Biochemist: The target is a DUF1364 domain-containing protein from Acinetobacter, and the binder is an antibody Fv.

Target sequence: MSKAERISEHLRQFAKHQPCTLRLPGVCSDDAQHETTVMCHLSIGMRGVGMKVNDLFSIHACHTCHDALDRRRGDIEIDEGDVLKALCRTLELRMRAGLIQVKGMPQ

Starting binder: VH: EVKLEESGGGLVQPGGSMKLSCAASGFLFRVVYMDWVRQSPEKGLEWVAEIKLKINNYATNYAESVKGRFTISRDDSRSVVYLQMNNLKPEDTGIYYCTGHKYEYWGQGTTLTVSS VL: DIVLTQSPASLAVSLGQRATISCRASESLYSSRVNYLNWFQQKAGQPPKFLIYAASKLVSGVPARFSGSGSGTDFSLIIHPVEEDDTAVYFCQQKLRYPWTFGGGTKLEIK

Here is the predicted structure of the unmutated complex.
């Protein structure tokens, strides 16, 4: 298993225990147990790419947020502000968990 | 390949103590919640305890029947989850499974028998 | 505690046919747009294997012939078509609130 595949697997393992970070209004079904949260790859910041996206370009989404995002794929404009907030929240969780570290910065 | 291996089961008298261990490999242990689930002919499958992550301050939850007697803990550097069991009762008899990643990973179990 | 009652206690189903296993909860498992009901398979001498979460969503790697349905208090696990490898005991589990409780199990045999 390559290093990149191992990192991707670790991010997916982590996501299943974490809150939904997308939190789409009127759509989000996240709960105290985070029962349906998974890692959800983003194609919005990688427009025009039909290939595998770097797993860091991903968020945590409950099943209803995930389904809503998938249904808007292609011909639907996504509110970039909601995606930006999701990316920031997901980055924060990953940094707290030690999955992402900046060399020389205190944790 | 994901692997969970329980150990530490055996025969113990009522009122005694036993510590179970579960060694984990094949996944990033420190980002996965871990649980103990037990099984007996009388009670079927019974959830026992859960321990969360370092970022959750290792918060724990217990079944009422074991609260105050059992302590779940984990050692992230060694990838091991433990179950310390005190004041054991005959009704604690069963197969104890280590499970994780919201029940996607399971060990083969270790048998505890509490009998005089 | 939330009590889960499974029925039937056992059933025998012909190869290729449909098996339906029921799970009834003592209170609704529906909250925040999710039904907090899981299904597990356990073959003799093995630990449980996770099949379905949130009542109807398949765990990765589980064959599509397994499906789950229901909402609130009444849920079903459906196996169609049944294969010889499906001989096992099937358990439901609720994840609405602590303690996580299981049903008593349903034994499926292929006749």
């Amino acid at each position: 298993m390559s290093k990149a595949e191992r990192i991707s697997e670790h991010l997916r393992q982590f996501a299943k225990h974490q809150p939904c970070t997308l939190r789409l209004p009127g759509v989000c079904s996240d709960d105290a147990q985070h029962e349906t949260t998974v890692m959800c790859h983003l194609s919005i910041g990688m427009r025009g790419v039909g290939m595998k996206v770097n797993d860091l370009f991903s968020i945590h989404a409950c099943h209803t947020c995930h389904d809503a995002l998938d249904r808007r794929r292609g011909d639907i404009e996504i509110d970039e502000g909601d995606v930006l907030k999701a990316l920031c929240r997901t980055l924060e969780l990953r940094m707290r968990a030690g999955l992402i570290q900046v060399k020389g910065m205190p944790q | 390949e994901v692997k969970l291996e329980e150990s530490g089961g055996g025969l113990v008298q009522p009122g005694g103590s036993m510590k179970l261990s579960c060694a984990a490999s094949g996944f990033l242990f420190r980002v996965v919640y871990m649980d103990w689930v037990r099984q007996s002919p009388e009670k079927g499958l019974e959830w026992v305890a859960e321990i969360k992550l370092k970022i959750n301050n290792y918060a724990t939850n217990y079944a009422e029947s074991v609260k105050g007697r059992f302590t779940i803990s984990r050692d992230d550097s060694r990838s091991v989850v433990y179950l310390q069991m005190n004041n054991l009762k005959p009704e604690d008899t069963g197969i104890y499974y280590c499970t994780g990643h919201k029940y996607e990973y399971w060990g083969q179990g270790t048998t505890l028998t509490v009998s005089s | 505690d939330i009590v889960l009652t499974q029925s039937p206690a056992s059933l025998a189903v012909s190869l290729g046919q449909r098996a339906t296993i029921s799970c009834r909860a003592s209170e609704s498992l529906y909250s925040s747009r999710v039904n907090y009901l899981n299904w597990f398979q356990q073959k003799a001498g093995q630990p449980p294997k996770f099949l379905i979460y949130a009542a109807s969503k398949l765990v990765s790697g589980v064959p599509a012939r397994f499906s789950g349905s229901g909402s609130g208090t009444d849920f079903s696990l459906i196996i169609h078509p049944v294969e010889e490898d499906d001989t096992a005991v099937y358990f439901c589990q609720q994840k609405l609130r602590y303690p996580w409780t299981f049903g008593g199990g349903t034994k499926l045999e292929i006749k």

Where does the antibody sit?

Structural biologist: Mainly against the target's N-terminal helix and the loops that follow. All structures here, and all verdicts on whether a change helps binding, are computed rather than measured. H: and L: mark the antibody's heavy and light chains, unprefixed residues are the target's, and numbering is sequential along each chain. Each mutant is compared with the best design so far, the incumbent.

Biochemist: With H:V32Y, would the complex be more or less stable?

Structural biologist: Far less stable, by prediction. H:Val32 in CDR-H1 only grazes Gln13 and His17, and the mutant cannot be placed reliably on the target. There may be no room for a ring.

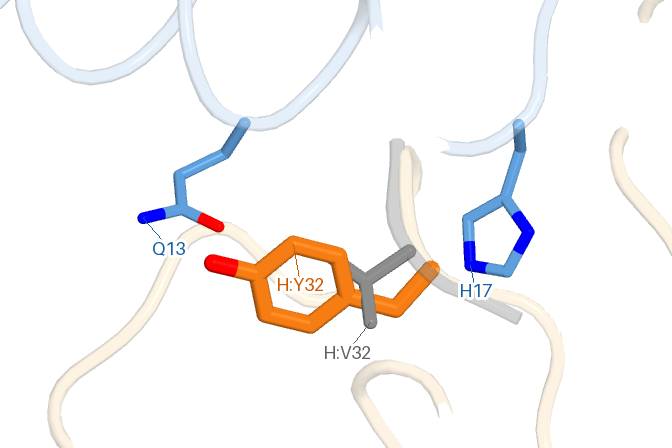
H:V32Y near Gln13 and His17, with the old side chain gray, the new one orange and target residues blue. In every panel, a dashed line is a polar contact in that particular model; the discussion ignores those that don't recur across predictions.

Biochemist: Is H:K102Y a poorer binder than the incumbent?

Structural biologist: Yes, it is predicted to be far poorer. H:Lys102 in CDR-H3 lies against His17 and hydrogen-bonds to the backbone of Lys16, Gln33 and His34. Tyrosine yields no dependable pose, probably because it cannot supply several backbone carbonyls with hydrogen bonds as an ammonium group can.

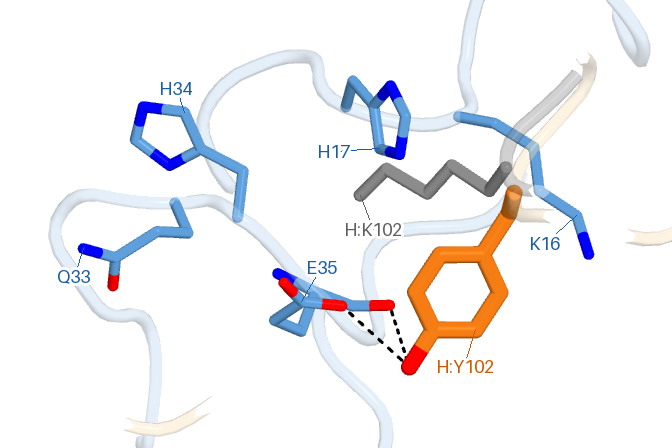
H:K102Y with Lys16, His17, Gln33, His34 and Glu35.

Biochemist: For binding, is H:L28Y an improvement or a regression?

Structural biologist: Neither; the prediction puts it on par, so leucine stays. This CDR-H1 position keeps its His10 contact and its backbone hydrogen bond to Gln13. The ring also reaches Leu99, but H:Arg30 loses its bond to the Gly98 backbone, perhaps cancelling the gain.

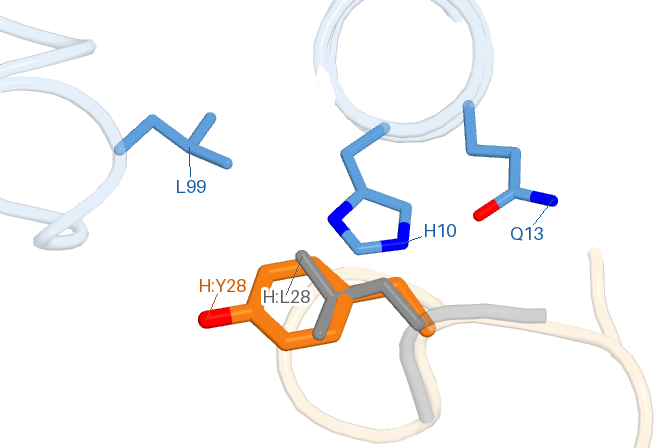
H:L28Y with His10, Gln13 and Leu99.

Biochemist: Would L:Y98P make the complex more or less stable?

Structural biologist: About equally stable in the model, and it is not kept. L:Tyr98 in CDR-L3 only brushes Gln33, so little is lost when proline makes no lasting contact. Meanwhile H:Lys102 trades its bond to the Lys16 backbone for a salt bridge with Glu35.

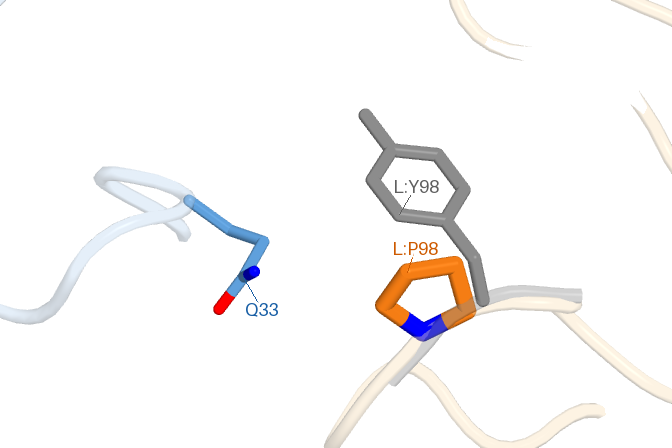
L:Y98P with Gln33.

Biochemist: Does H:G26Q/H:F27Y bind more poorly than the incumbent?

Structural biologist: Yes, far more poorly, by prediction. In the incumbent's CDR-H1, H:Gly26 has no persistent target contact and H:Phe27 just skims Gln13. The mutant's placement is uncertain. The loop's shape may be disturbed, but neither change can be singled out.

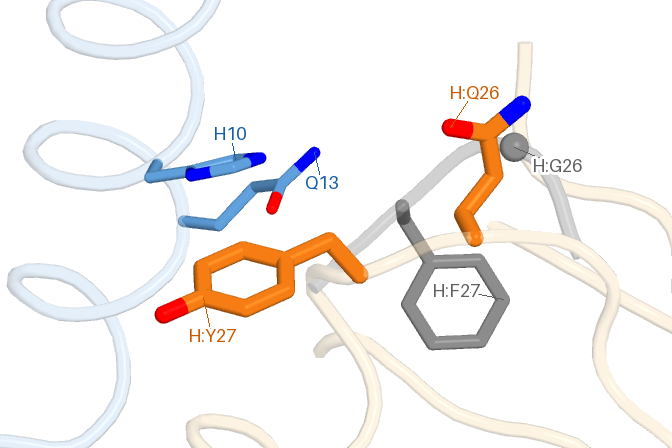
H:G26Q/H:F27Y laid onto the earlier design's pose, with His10 and Gln13.

Biochemist: Is H:H101N an improvement or a regression?

Structural biologist: A predicted improvement, and it becomes the incumbent. H:His101 in CDR-H3 rests on Gln13 and Lys16, whereas asparagine only lightly touches those two and His17. H:Val31 gains a backbone hydrogen bond to His17, so the smaller residue may let CDR-H1 settle against the helix.

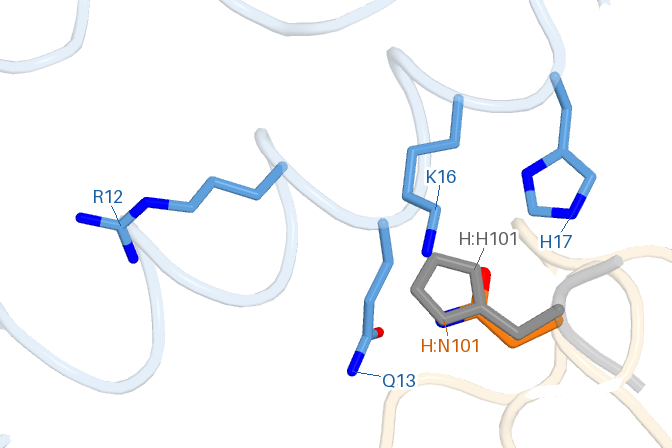
H:H101N with Arg12, Gln13, Lys16 and His17.

Biochemist: If H:Y33W goes in, is the complex more or less stable?

Structural biologist: More stable, as computed, and the change is carried forward. This CDR-H1 residue still packs against His17 and bonds to it through its own backbone. Tyrosine's bond to the His17 backbone goes, as does the contact of L:Val34 with Thr36, but tryptophan also covers Gln33 and His34. Spanning helix and loop plausibly outweighs those losses.

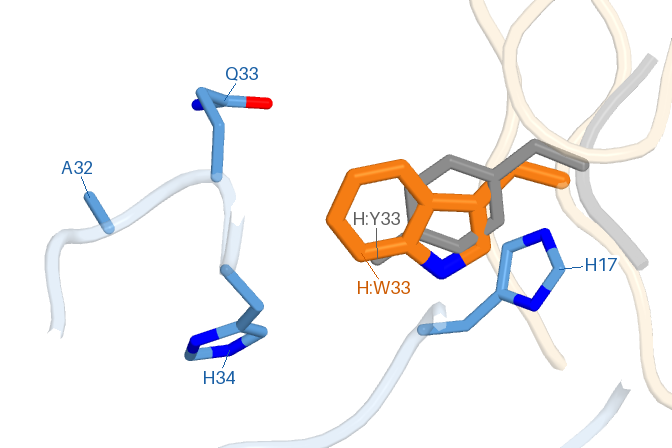
H:Y33W with His17, Ala32, Gln33 and His34.

Biochemist: Is H:N101L/L:R33G a poorer binder?

Structural biologist: Yes, it is expected to be poorer. H:Asn101 now hydrogen-bonds to His17, and leucine replaces that bond with packing against Gln13, Lys16 and His17. In CDR-L1, L:Arg33 bonds to the backbone of Gly26 and Val27 and leans on Val27, while glycine merely grazes His63. H:Lys102 gains a salt bridge with Glu35. The lost hydrogen bonds may be the cost, but either change could be responsible.

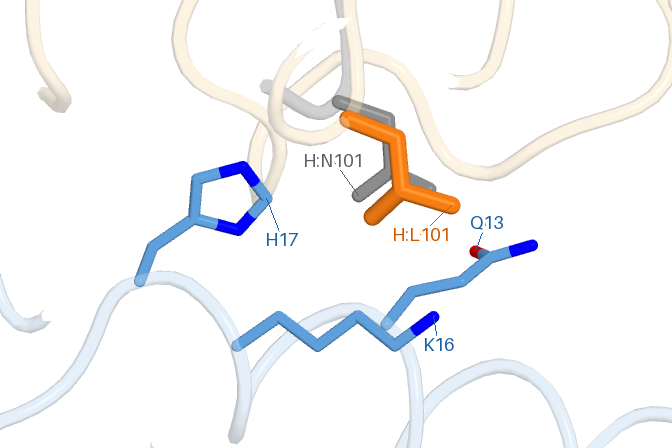
H:N101L with Gln13, Lys16 and His17.

Biochemist: Is H:F27I a step forward or back for binding?

Structural biologist: A large step back in the prediction. Isoleucine sits more firmly on Gln13 than phenylalanine does, H:Leu28 and H:Asn101 gain contacts there, and H:Tyr105 bonds to Glu9. However, H:Trp33 loses His34, H:Leu53 loses Phe14 and H:Ile55 loses Arg96. Phenylalanine may support the loops from within, positioning other residues on the target.

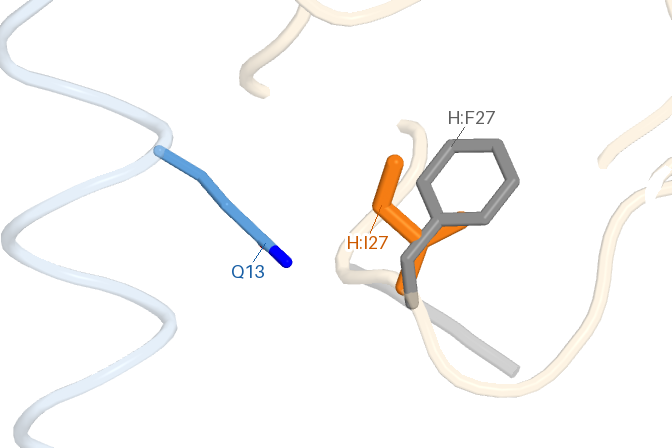
H:F27I with Gln13.

Biochemist: Would H:K102E leave the complex more or less stable?

Structural biologist: Far less stable, computationally, with no trustworthy pose. Lysine bonds to the backbone of Lys16, Gln33 and His34. Glutamate cannot donate those hydrogen bonds and would presumably put negative charge among carbonyl oxygens.

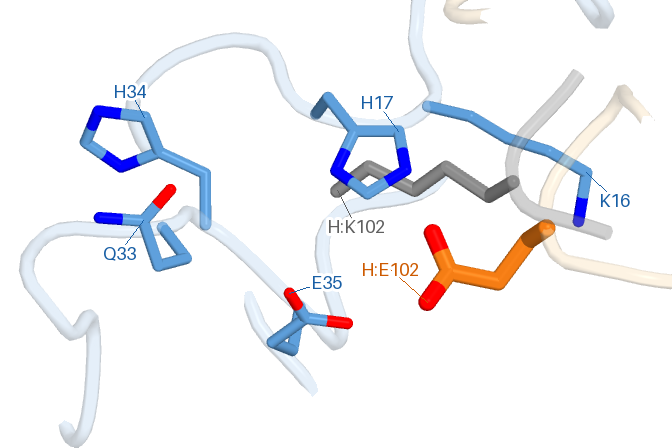
H:K102E with Lys16, His17, Gln33, His34 and Glu35.

Biochemist: Is L:Y98F a poorer binder than the incumbent?

Structural biologist: No, it is modelled as equivalent, and tyrosine stays. In this incumbent L:Tyr98 hydrogen-bonds to Gln33. Phenylalanine lacks the hydroxyl and loses the contact, but H:Glu50 picks up a bond to Gln33, which may compensate.

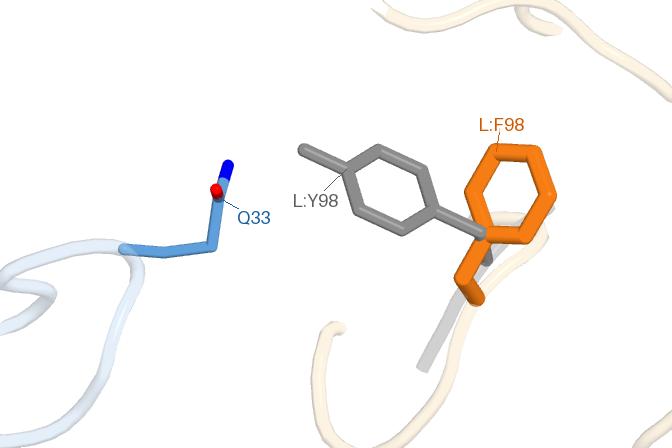
L:Y98F with Gln33.

Biochemist: Is H:V31I/L:K57I an improvement or a regression?

Structural biologist: An improvement in predicted binding, so both changes join the incumbent. H:Ile31 keeps valine's contacts with Phe14 and Leu99 and adds His10, though the backbone bond to His17 goes and H:Leu53 leaves Phe14. In CDR-L2, L:Ile57 lies against His63, as lysine does. Fuller coverage of a largely nonpolar patch could explain the gain, but the two contributions cannot be separated.

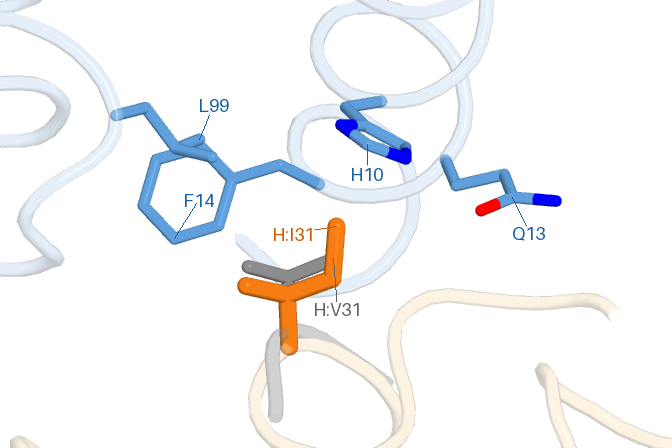
H:V31I with His10, Gln13, Phe14 and Leu99.

Biochemist: With H:I55V/L:Y53R, is the complex more or less stable?

Structural biologist: Less stable, according to the model. H:Ile55 in CDR-H2 touches Phe14 and Arg96, and the shorter valine holds neither. Framework residue L:Tyr53 covers Glu35 and Thr36; arginine forms a salt bridge with Glu35 but gives up Thr36. Elsewhere H:Val32 gains packing on Gln13, and H:Lys102 loses it on Lys16. Lost packing may outweigh the new charge pair, though neither change is tested alone.

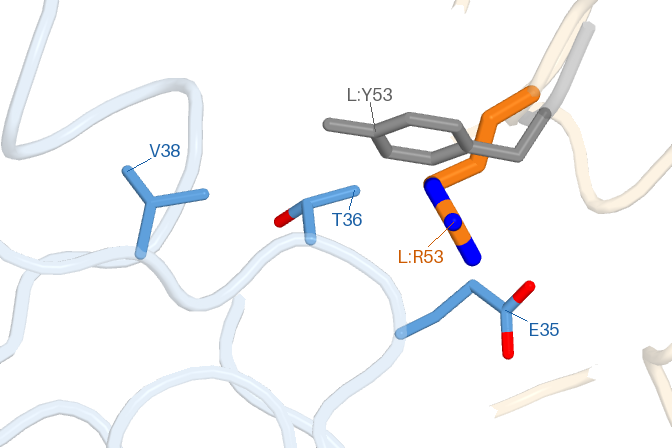
L:Y53R with Glu35, Thr36 and Val38.

Biochemist: Does H:K102H give a poorer binder?

Structural biologist: Yes, a far poorer one is predicted. Histidine stays against His17 and bonds to Glu35, but makes none of lysine's bonds to the target backbone. Although H:Asn101 gains contact with Lys16, H:Val32 loses His17, and H:Trp33 loses both its His17 bond and its His34 contact. Lysine's reach and charged tip seem to organize this whole region.

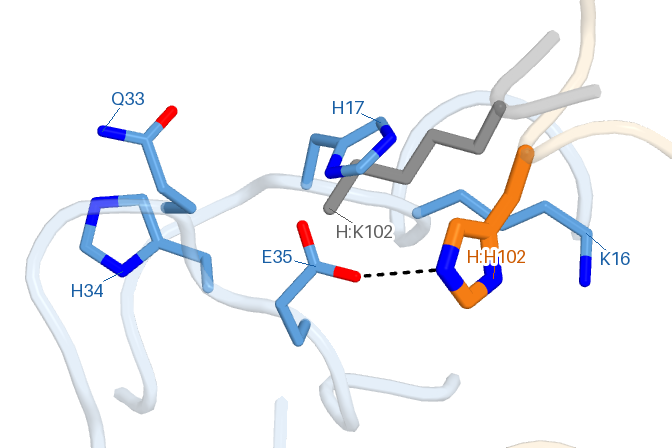
H:K102H with Lys16, His17, Gln33, His34 and Glu35.

Biochemist: Does L:I57L improve binding or set it back?

Structural biologist: Neither; it is computed to be on par, and isoleucine remains. Both side chains rest against His63, which apparently cares little about where they branch.

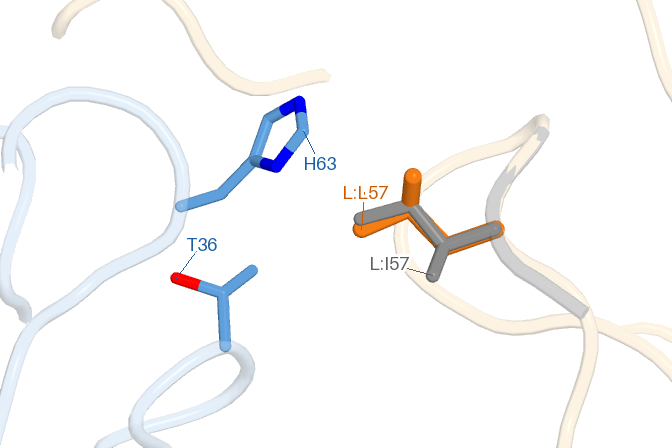
L:I57L with Thr36 and His63.

Biochemist: Would the complex be more or less stable with H:L28G?

Structural biologist: About equally stable, by prediction, so the incumbent stands. Leucine's packing against His10 dwindles to glancing contact with His10 and Gln13, while H:Leu53 regains Phe14. With tyrosine also tolerated earlier, this side chain appears to contribute little.

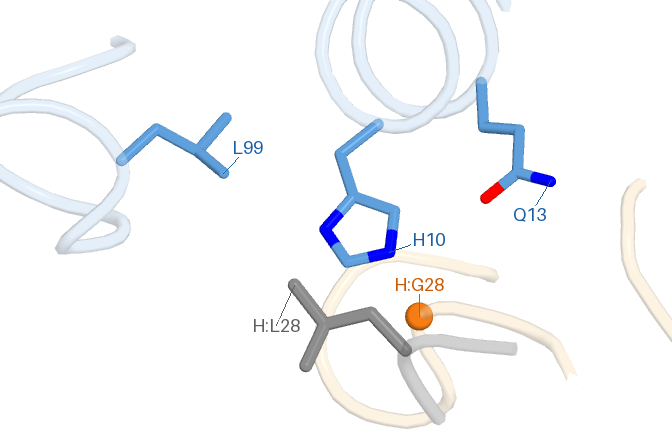
H:L28G with His10, Gln13 and Leu99.

Biochemist: Is H:W33Y a poorer binder than the incumbent?

Structural biologist: Yes, poorer in the prediction. Tyrosine recovers its bond to the His17 backbone but gives up Gln33 and His34, and new packing of L:Tyr98 on Gln33 does not make up the difference. This reversal supports the idea that tryptophan's broader ring matters.

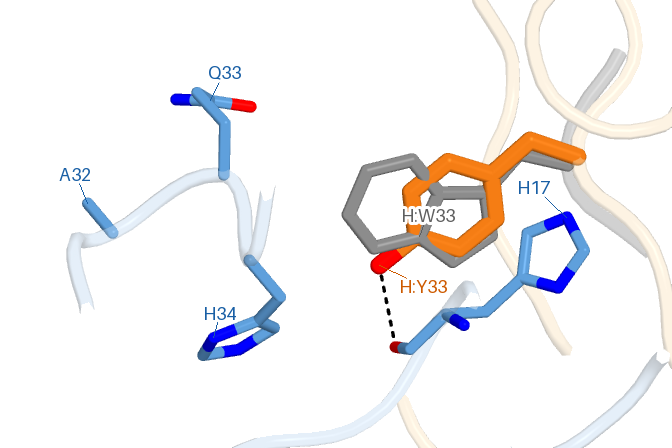
H:W33Y with His17, Ala32, Gln33 and His34.

Biochemist: Which design comes out best overall?

Structural biologist: The one carrying H:V31I/H:Y33W/H:H101N/L:K57I. It is predicted to bind far better than the start, and its interface is modelled with confidence.

Final binder: VH: EVKLEESGGGLVQPGGSMKLSCAASGFLFRIVWMDWVRQSPEKGLEWVAEIKLKINNYATNYAESVKGRFTISRDDSRSVVYLQMNNLKPEDTGIYYCTGNKYEYWGQGTTLTVSS VL: DIVLTQSPASLAVSLGQRATISCRASESLYSSRVNYLNWFQQKAGQPPKFLIYAASILVSGVPARFSGSGSGTDFSLIIHPVEEDDTAVYFCQQKLRYPWTFGGGTKLEIK

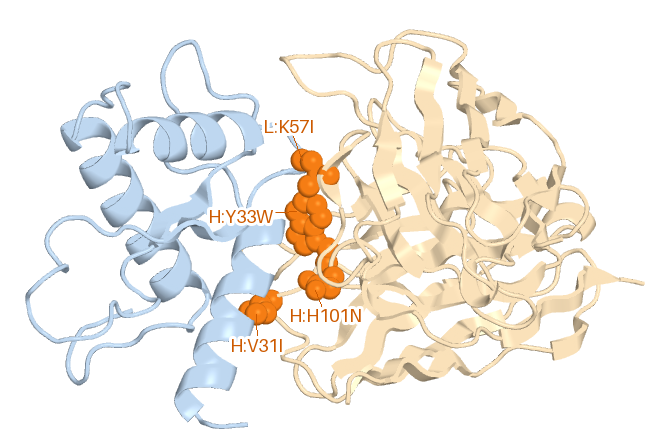
The final complex, with the target pale blue, the binder pale orange and side chains that differ from the start as orange spheres.

Biochemist: So what does this target want from a binder?

Structural biologist: The predictions favor an interface centered on His17 and the loop around Gln33. They call for lysine at H:102 to bond with the target backbone, tryptophan at H:33 to span helix and loop, and the small, polar asparagine over histidine at H:101. Isoleucines at H:31 and L:57 are favored as a pair, with leucine serving equally at L:57. Salt bridges from H:Glu104 to Lys16 and L:Lys95 to Glu35 appear in both the starting and final designs, but are untested.

H:28 and L:98 tolerate variety. The predictions argue against a ring or an acid at H:102, tyrosine's bulk at H:32, and replacing H:Phe27, however little it touches the target. Keeping H:Gly26, H:Ile55, L:Arg33 and L:Tyr53 also looks prudent, though that evidence comes only from paired changes.